A binder for this site on a Kineosporia RNA polymerase sigma factor had to cover a greasy helical surface, rich in leucine and valine, while accommodating the polar and charged groups around it.

Target sequence: MAADVGSAAPTGRGDYESLFPELWRKAYVVAYQVLGSQAQAEDAAQEAMAKAYSWWGRINKSPHGWVAKTAYTQAIDIARRQVRHQEVLGADDEDRPARGDARLEDRMDLTAAIERLPRRQREVIVLRYLADQSEADTAATLGMRVTTVRKHAQRGLATLGGHLASEVREV

Starting minibinder, 84 residues: MKKKISKYEKRYLYFLAVIILKSVYRKIKESPGGKDSEKLKQKFLEEYEKFEEYFKKNPIEDKKELLKKILKLFEMMIKVLKNE

Here is the predicted structure of the unmutated complex.
């Protein structure tokens, strides 16, 4: 029904279709961890999957990792737009979601710490722990050795631990 | 401003840190020879399980106390991962 609009070769298109449920779930889970909203996580996952389709010929060796990274980036973009939107609207609560949703600003504290990490450390943290990927899969996705993945994870977690320690002192 | 802070909002304030802790917990628990193979790993698993049960039964209203528990686990996790 929908036209195939991708410029990539159709080779592996069946692989995209067969992997779609796994990839969508991975994208959704990562986005939800950032956003705390089912509707917004679905939006981020849909965008990540559309991009995966467009780039399929380049990513099909490590599609789970690629989709997870892309969903994280989309979720961060959505979260940043929502913070700006709420600042513009001010204190008017009439159209706010029910208070049962986690506060986006509070979730952004640790997410902001992740975003301040050097890029490779951030990518490793997202893949290893938000996307729950193995060291080997993370290494394959990022094109680095497993020992390098370990070092980046260790350094990134130590930095996040320092952020948590600072929050404890200030509270 | 008289808005009540929801219990769910307080629980979600630190969920990314807890998600990281949970991911490490599962990886250690499911690793080959992971059961009781190292005292530090065993202590981390036990403390995480205590935290998870405590959190389920006693939603922590005090942000500082919740952060202290999460920080303790995070530091322990870092030590476990350094001993690989």

The binder met the target with its first and third helices. All structures and binding effects were computed, not measured. Each mutant was made from the running best, and residues below are the binder's unless labelled as the target's.

## Mutant 1

With Ala17→Tyr and Ile78→Lys, predicted affinity fell sharply. Ala17 in helix 1 had rested against target Leu164, and Ile78 in helix 3 against target Leu157. The mutant had no reliable pose, but a bulky ring in a small space or a charge beside leucine could each have been responsible.

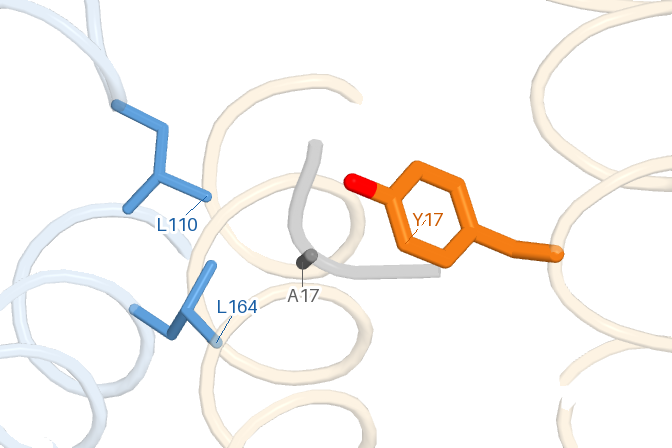
Ala17→Tyr overlaid on the earlier pose, with the old side chain gray, the new one orange, and target Leu110 and Leu164 blue. Only one of the repeated predictions is pictured each time, with dashes for its possible hydrogen bonds; the text counts only contacts that most of the models share.

## Mutant 2

The modelled effect of Lys3→Glu and Ile20→Leu on binding was detrimental. Loop position 3 made no lasting contact either way. Leu20 still met target Tyr129, now joined by Lys27, but Ala17 lost target Leu164 and Leu67 lost target Val171. Leucine's different branching may have disturbed the wider fit.

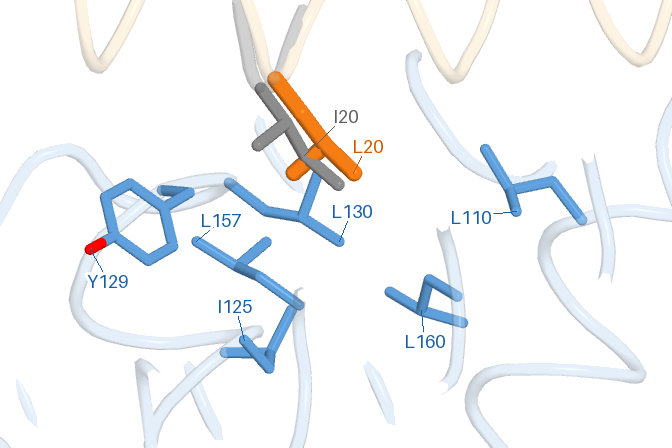
Ile20→Leu among target residues including Ile125, Tyr129 and Leu130.

## Mutant 3

Computed affinity following Val24→Trp and Lys64→Ile turned out far lower. Val24 had lain against target Tyr129, while Lys64 had hydrogen-bonded to the backbone of target Val171. No dependable pose emerged; tryptophan may have been too large, and isoleucine's side chain could offer no hydrogen bond.

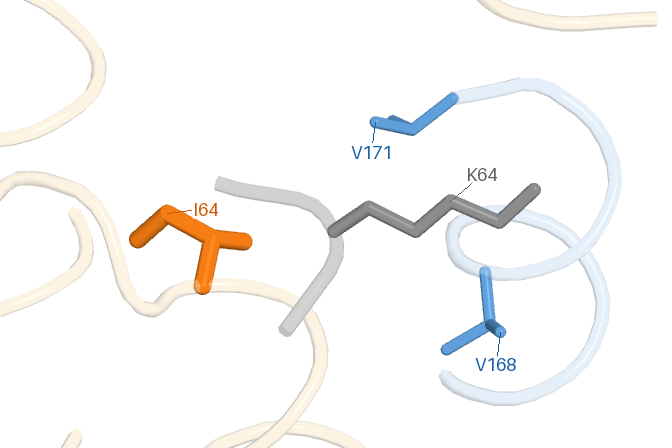
Lys64→Ile overlaid on the earlier pose, beside target Val168 and Val171.

## Mutant 4

Judged against the running best, Lys3→Asp and Lys63→Glu conferred little change in predicted binding. Position 3 stayed free, and position 63 lost target Val171. The binder shifted, bringing Tyr12 against target Leu35 and Leu13 against target Leu110 and Glu167, perhaps in compensation. The starting design remained the running best.

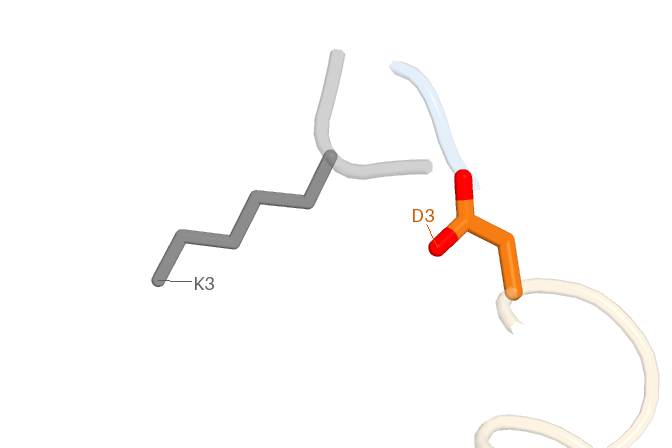
Lys3→Asp, with the old binder overlaid on the new pose and no target residue close enough to draw.

## Mutant 5

The mutant carrying Phe15→Tyr and Ile19→Thr was predicted to bind better than the running best. Both helix 1 positions kept their contact with target Gln33, and Tyr15 also reached target Tyr32. Hydroxyl-bearing side chains plausibly suited this polar patch, though neither mutation was tested alone. Both were carried forward.

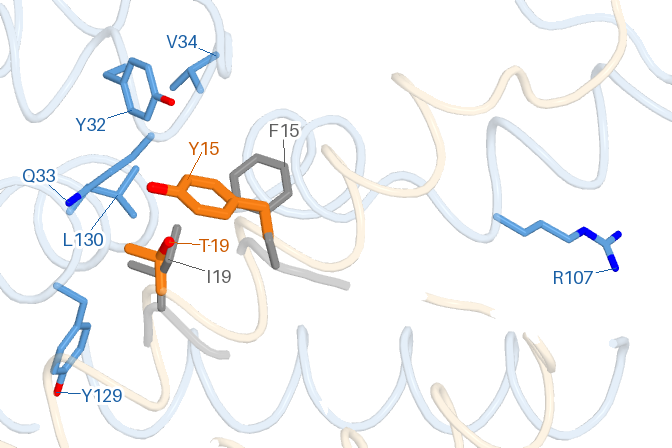
Phe15→Tyr and Ile19→Thr, with target residues including Tyr32, Gln33 and Val34.

## Mutant 6

With Tyr8→Gln and Leu67→Trp, affinity was expected to decrease. Neither residue at position 8 held a stable contact. Position 67 exchanged target Val171 for target Leu164 as the binder moved, suggesting that the large indole did not fit where leucine had sat.

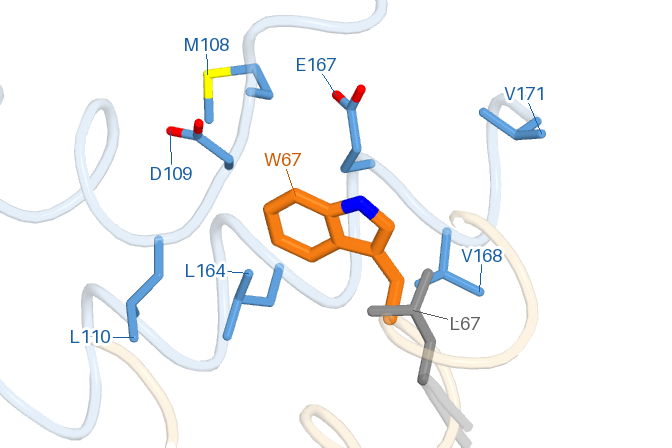
Leu67→Trp, with target residues including Leu164, Val168 and Val171.

## Mutant 7

The computed effect of Glu9→Leu and Phe74→Val on binding was strongly detrimental. In a shifted pose, the previously free position 9 met target Asp109 and Leu110. Phe74 in helix 3 had spanned target Leu157, Leu160, Gly161 and Leu164, whereas valine reached only the last. Losing that broad hydrophobic cover probably outweighed the new contacts.

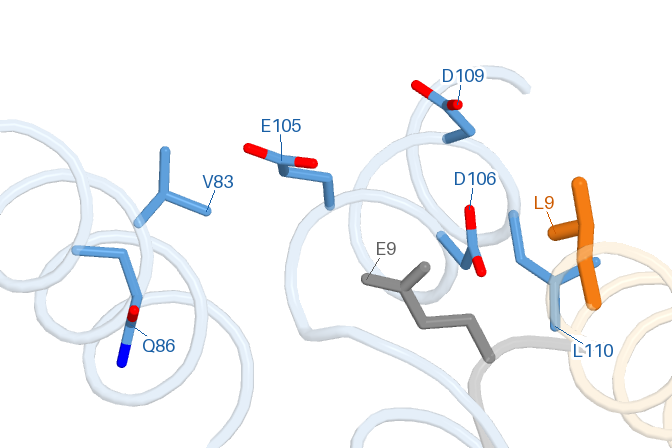
Glu9→Leu, with target residues including Asp106, Asp109 and Leu110.

## Mutant 8

Predicted affinity following Lys3→Leu and Lys63→Tyr was essentially unchanged. The binder repositioned, with Leu3 grazing target Asp101 and position 63 trading target Val171 for target Met108. One contact may simply have replaced another, and neither mutation was kept.

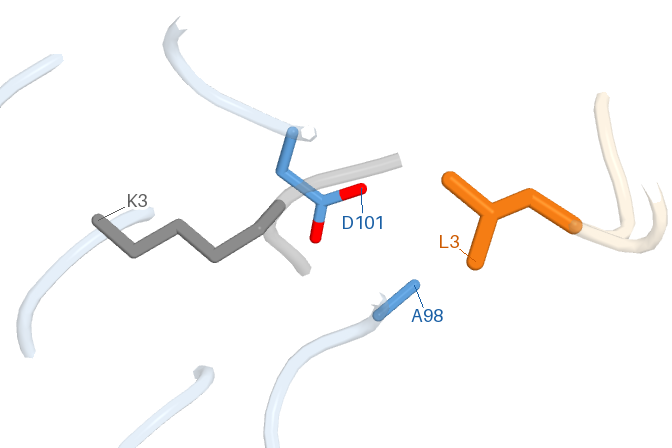
Lys3→Leu near target Ala98 and Asp101, with the old binder overlaid on the new pose.

## Mutant 9

Against the running best, Lys63→His and Lys68→Glu diminished modelled binding. His63 lost target Val171, Glu68 only brushed target Val168, and Tyr15 left target Gln33 as the pose changed. Lysine's long, positively tipped chain may have better suited the target's valine-rich, acidic end.

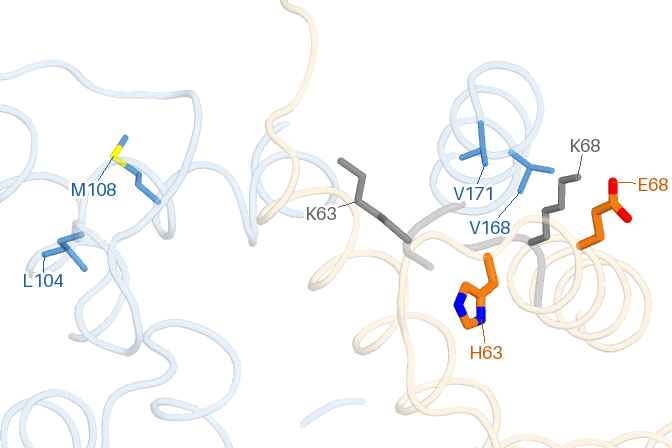
Lys63→His and Lys68→Glu, with target Leu104, Met108, Val168 and Val171.

## Mutant 10

The Tyr15→Leu and Phe74→Gln mutant was predicted to bind far more weakly than the running best. No trustworthy pose was found. The mutations removed one ring from target Tyr32 and Gln33 and another from the leucines around target Gly161, where burying a polar amide would probably be costly.

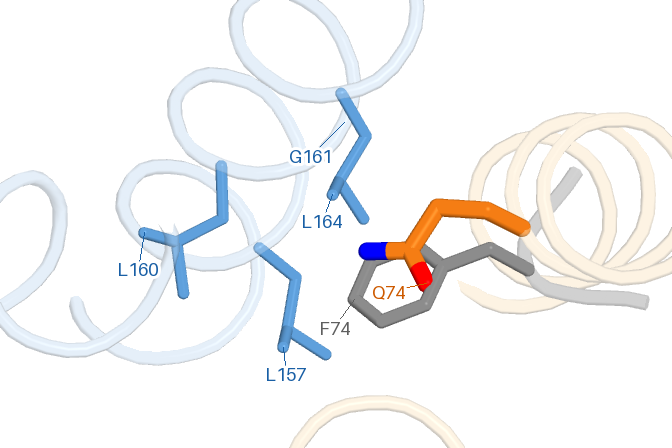
Phe74→Gln, with target Leu157, Leu160, Gly161 and Leu164.

## Mutant 11

With Tyr8→Trp and Tyr14→Leu, computed affinity decreased. Neither tyrosine had held a lasting contact. In an altered pose, Trp8 skimmed target Leu110 and Leu14 skimmed target Leu164, while salt bridges joined Glu9 to target Arg116 and Lys10 to target Glu167. These gains did not explain the decline.

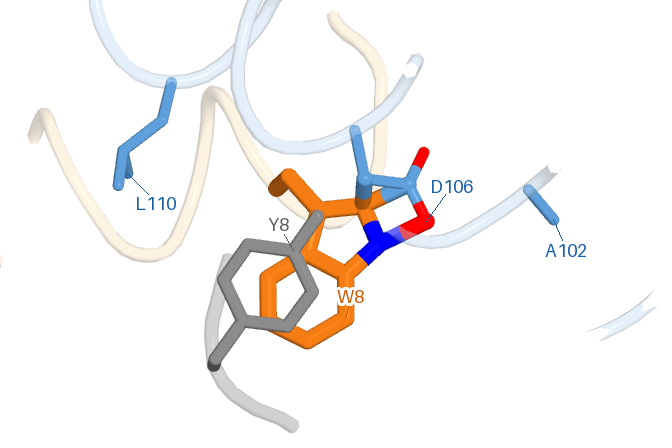
Tyr8→Trp near target Ala102, Asp106 and Leu110, with the old binder overlaid on the new pose.

## Mutant 12

The predicted effect of Tyr12→Thr and Phe74→Leu on binding was severely detrimental. Tyr12 had hydrogen-bonded to target Thr111, and the mutant could not be placed reliably. Threonine may have been too short for that bond, and leucine, although hydrophobic, may have been a poor substitute for the flat ring of Phe74.

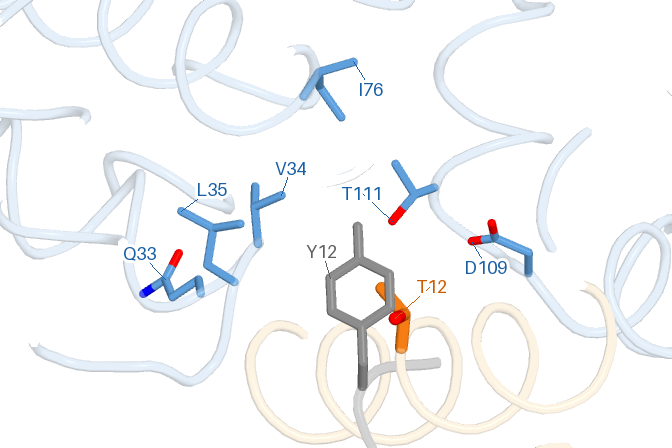
Tyr12→Thr overlaid on the earlier pose, with target residues including Val34 and Thr111.

## Mutant 13

Modelled affinity following Glu9→Arg and Val24→Ala turned out higher. Glu9 had lacked a stable partner, whereas Arg9 lay against target Asp106, plausibly favored by the opposite charge, although no salt bridge was seen. Ala24 kept only a faint contact with target Tyr129, and whether it helped or was merely tolerated remained unclear. Both mutations joined the running best.

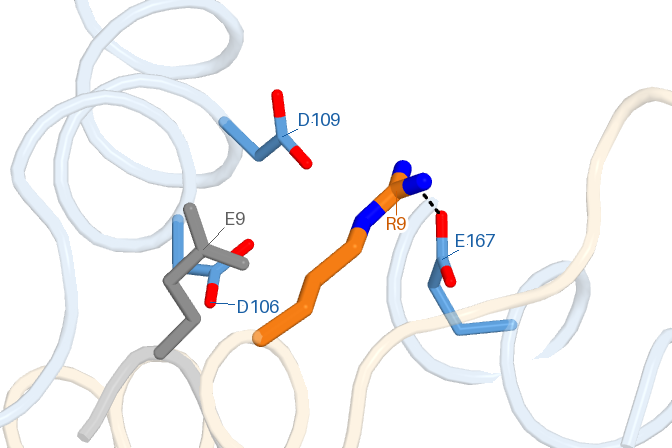
Glu9→Arg near target Asp106, Asp109 and Glu167, with the old binder overlaid on the new pose.

## Mutant 14

Judged against the new running best, Ile5→Phe and Lys63→Glu weakened predicted binding. Loop position 5 stayed unengaged, Glu63 lost target Val171, and both Tyr15 and Thr19 lost target Gln33. Since Lys63→Glu had been tolerated in mutant 4, any cost it carried seemed to depend on the surrounding sequence.

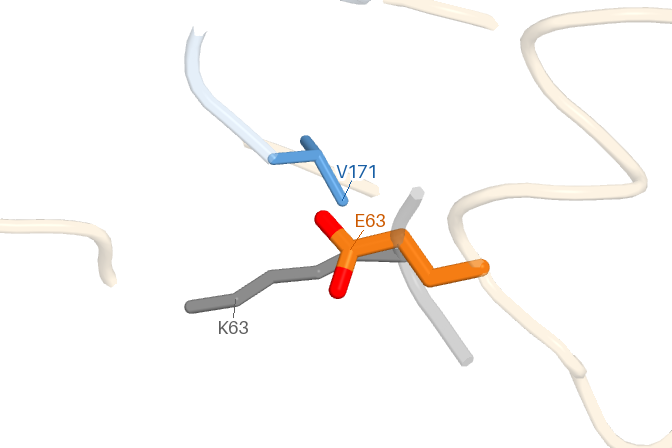
Lys63→Glu beside target Val171.

## Mutant 15

The Lys2→Glu and Ile5→Phe mutant was expected to bind about as well as the running best. The pose moved, but neither loop position engaged the target before or after, and the pair was not kept. This tolerance of Phe5 pointed toward Glu63 as the likelier liability in mutant 14.

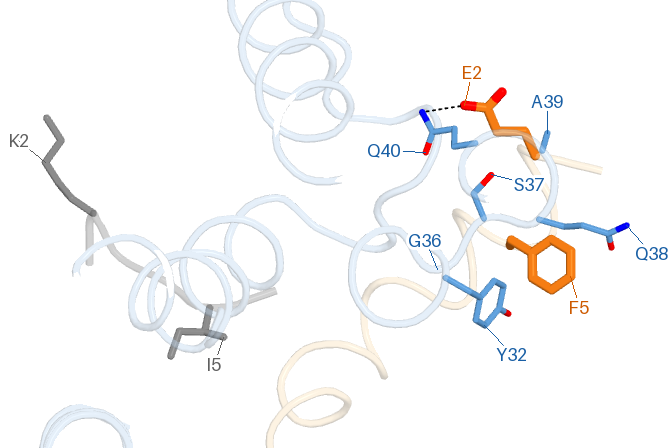
Lys2→Glu and Ile5→Phe, with the old binder overlaid on the new pose and target residues including Tyr32, Gly36 and Gln38.

## Mutant 16

With Leu13→Ser and Arg26→Lys, predicted affinity stayed about level. Unlike the uninvolved Leu13, Ser13 touched target Asp109 and hydrogen-bonded to the backbone of target Leu110. Lys26 preserved the salt bridge to target Asp132, and a shift brought Tyr12 against target Gly36. The extra contacts brought no evident advantage, and the running best stood.

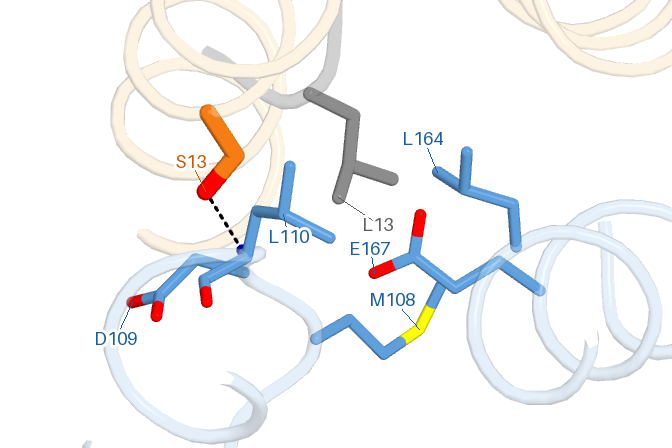
Leu13→Ser, with target residues including Asp109 and Leu110.

## Mutant 17

The computed effect of Tyr8→Trp and Lys63→Trp on binding was unfavorable. Position 8 lost its light touch on target Ala102, Trp63 only grazed target Val171, and Tyr15 lost target Gln33. The bulkier rings may have unsettled the interface without adding useful packing.

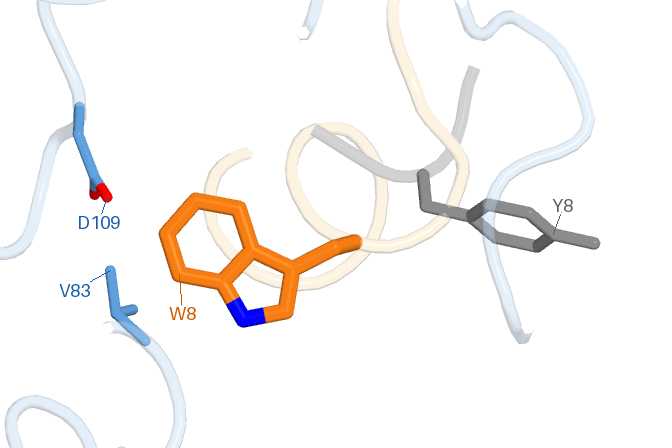
Tyr8→Trp near target Val83 and Asp109, with the old binder overlaid on the new pose.

## The final design

Mutant 13 was the best overall, carrying Glu9→Arg, Phe15→Tyr, Ile19→Thr and Val24→Ala, all in helix 1. It was predicted to bind far better than the start, with a confidently modelled interface.

Final sequence: MKKKISKYRKRYLYYLAVTILKSAYRKIKESPGGKDSEKLKQKFLEEYEKFEEYFKKNPIEDKKELLKKILKLFEMMIKVLKNE

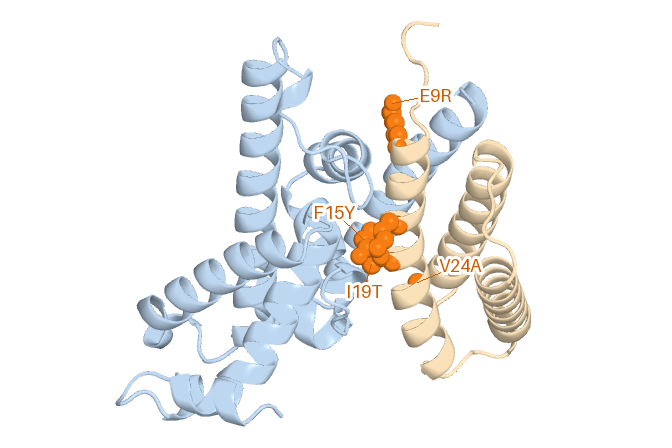
The final complex, with the target pale blue, the binder pale orange, and the side chains that differ from the start as orange spheres.

## What this target wanted from a binder

On helix 3, the predictions favored a hydrophobic face: Phe74 across the leucines around target Gly161, Met77 and Ile78 on target Leu157, and Leu67 and Leu71 on target Val168. Lysines at 63, 64 and 68 met the target's last two valines, although position 63 sometimes tolerated replacement.

On helix 1, they favored mixed chemistry. Leu16 covered target Leu110 and Leu130, and Ile20 met target Tyr129, with a small residue nearby at 24. Arg9 faced target Asp106, Tyr12 hydrogen-bonded to the backbone of target Val34, and Tyr15 and Thr19 lay against target Gln33. Target Asp132 received a hydrogen bond from Ser23 and salt bridges from positive residues at 26 and 27.

Because mutations came in pairs, individual blame remained an inference. The strongest warning was against replacing Phe74, since every mutant that did so fared far worse. The predictions also discouraged large rings at 17, 24 and 67, a charge at 78, and changes that pulled Tyr15 away from target Gln33. New contacts in a shifted pose were not enough; the predictions favored keeping the hydrophobic core of the interface and matching the polarity and charge at its edges.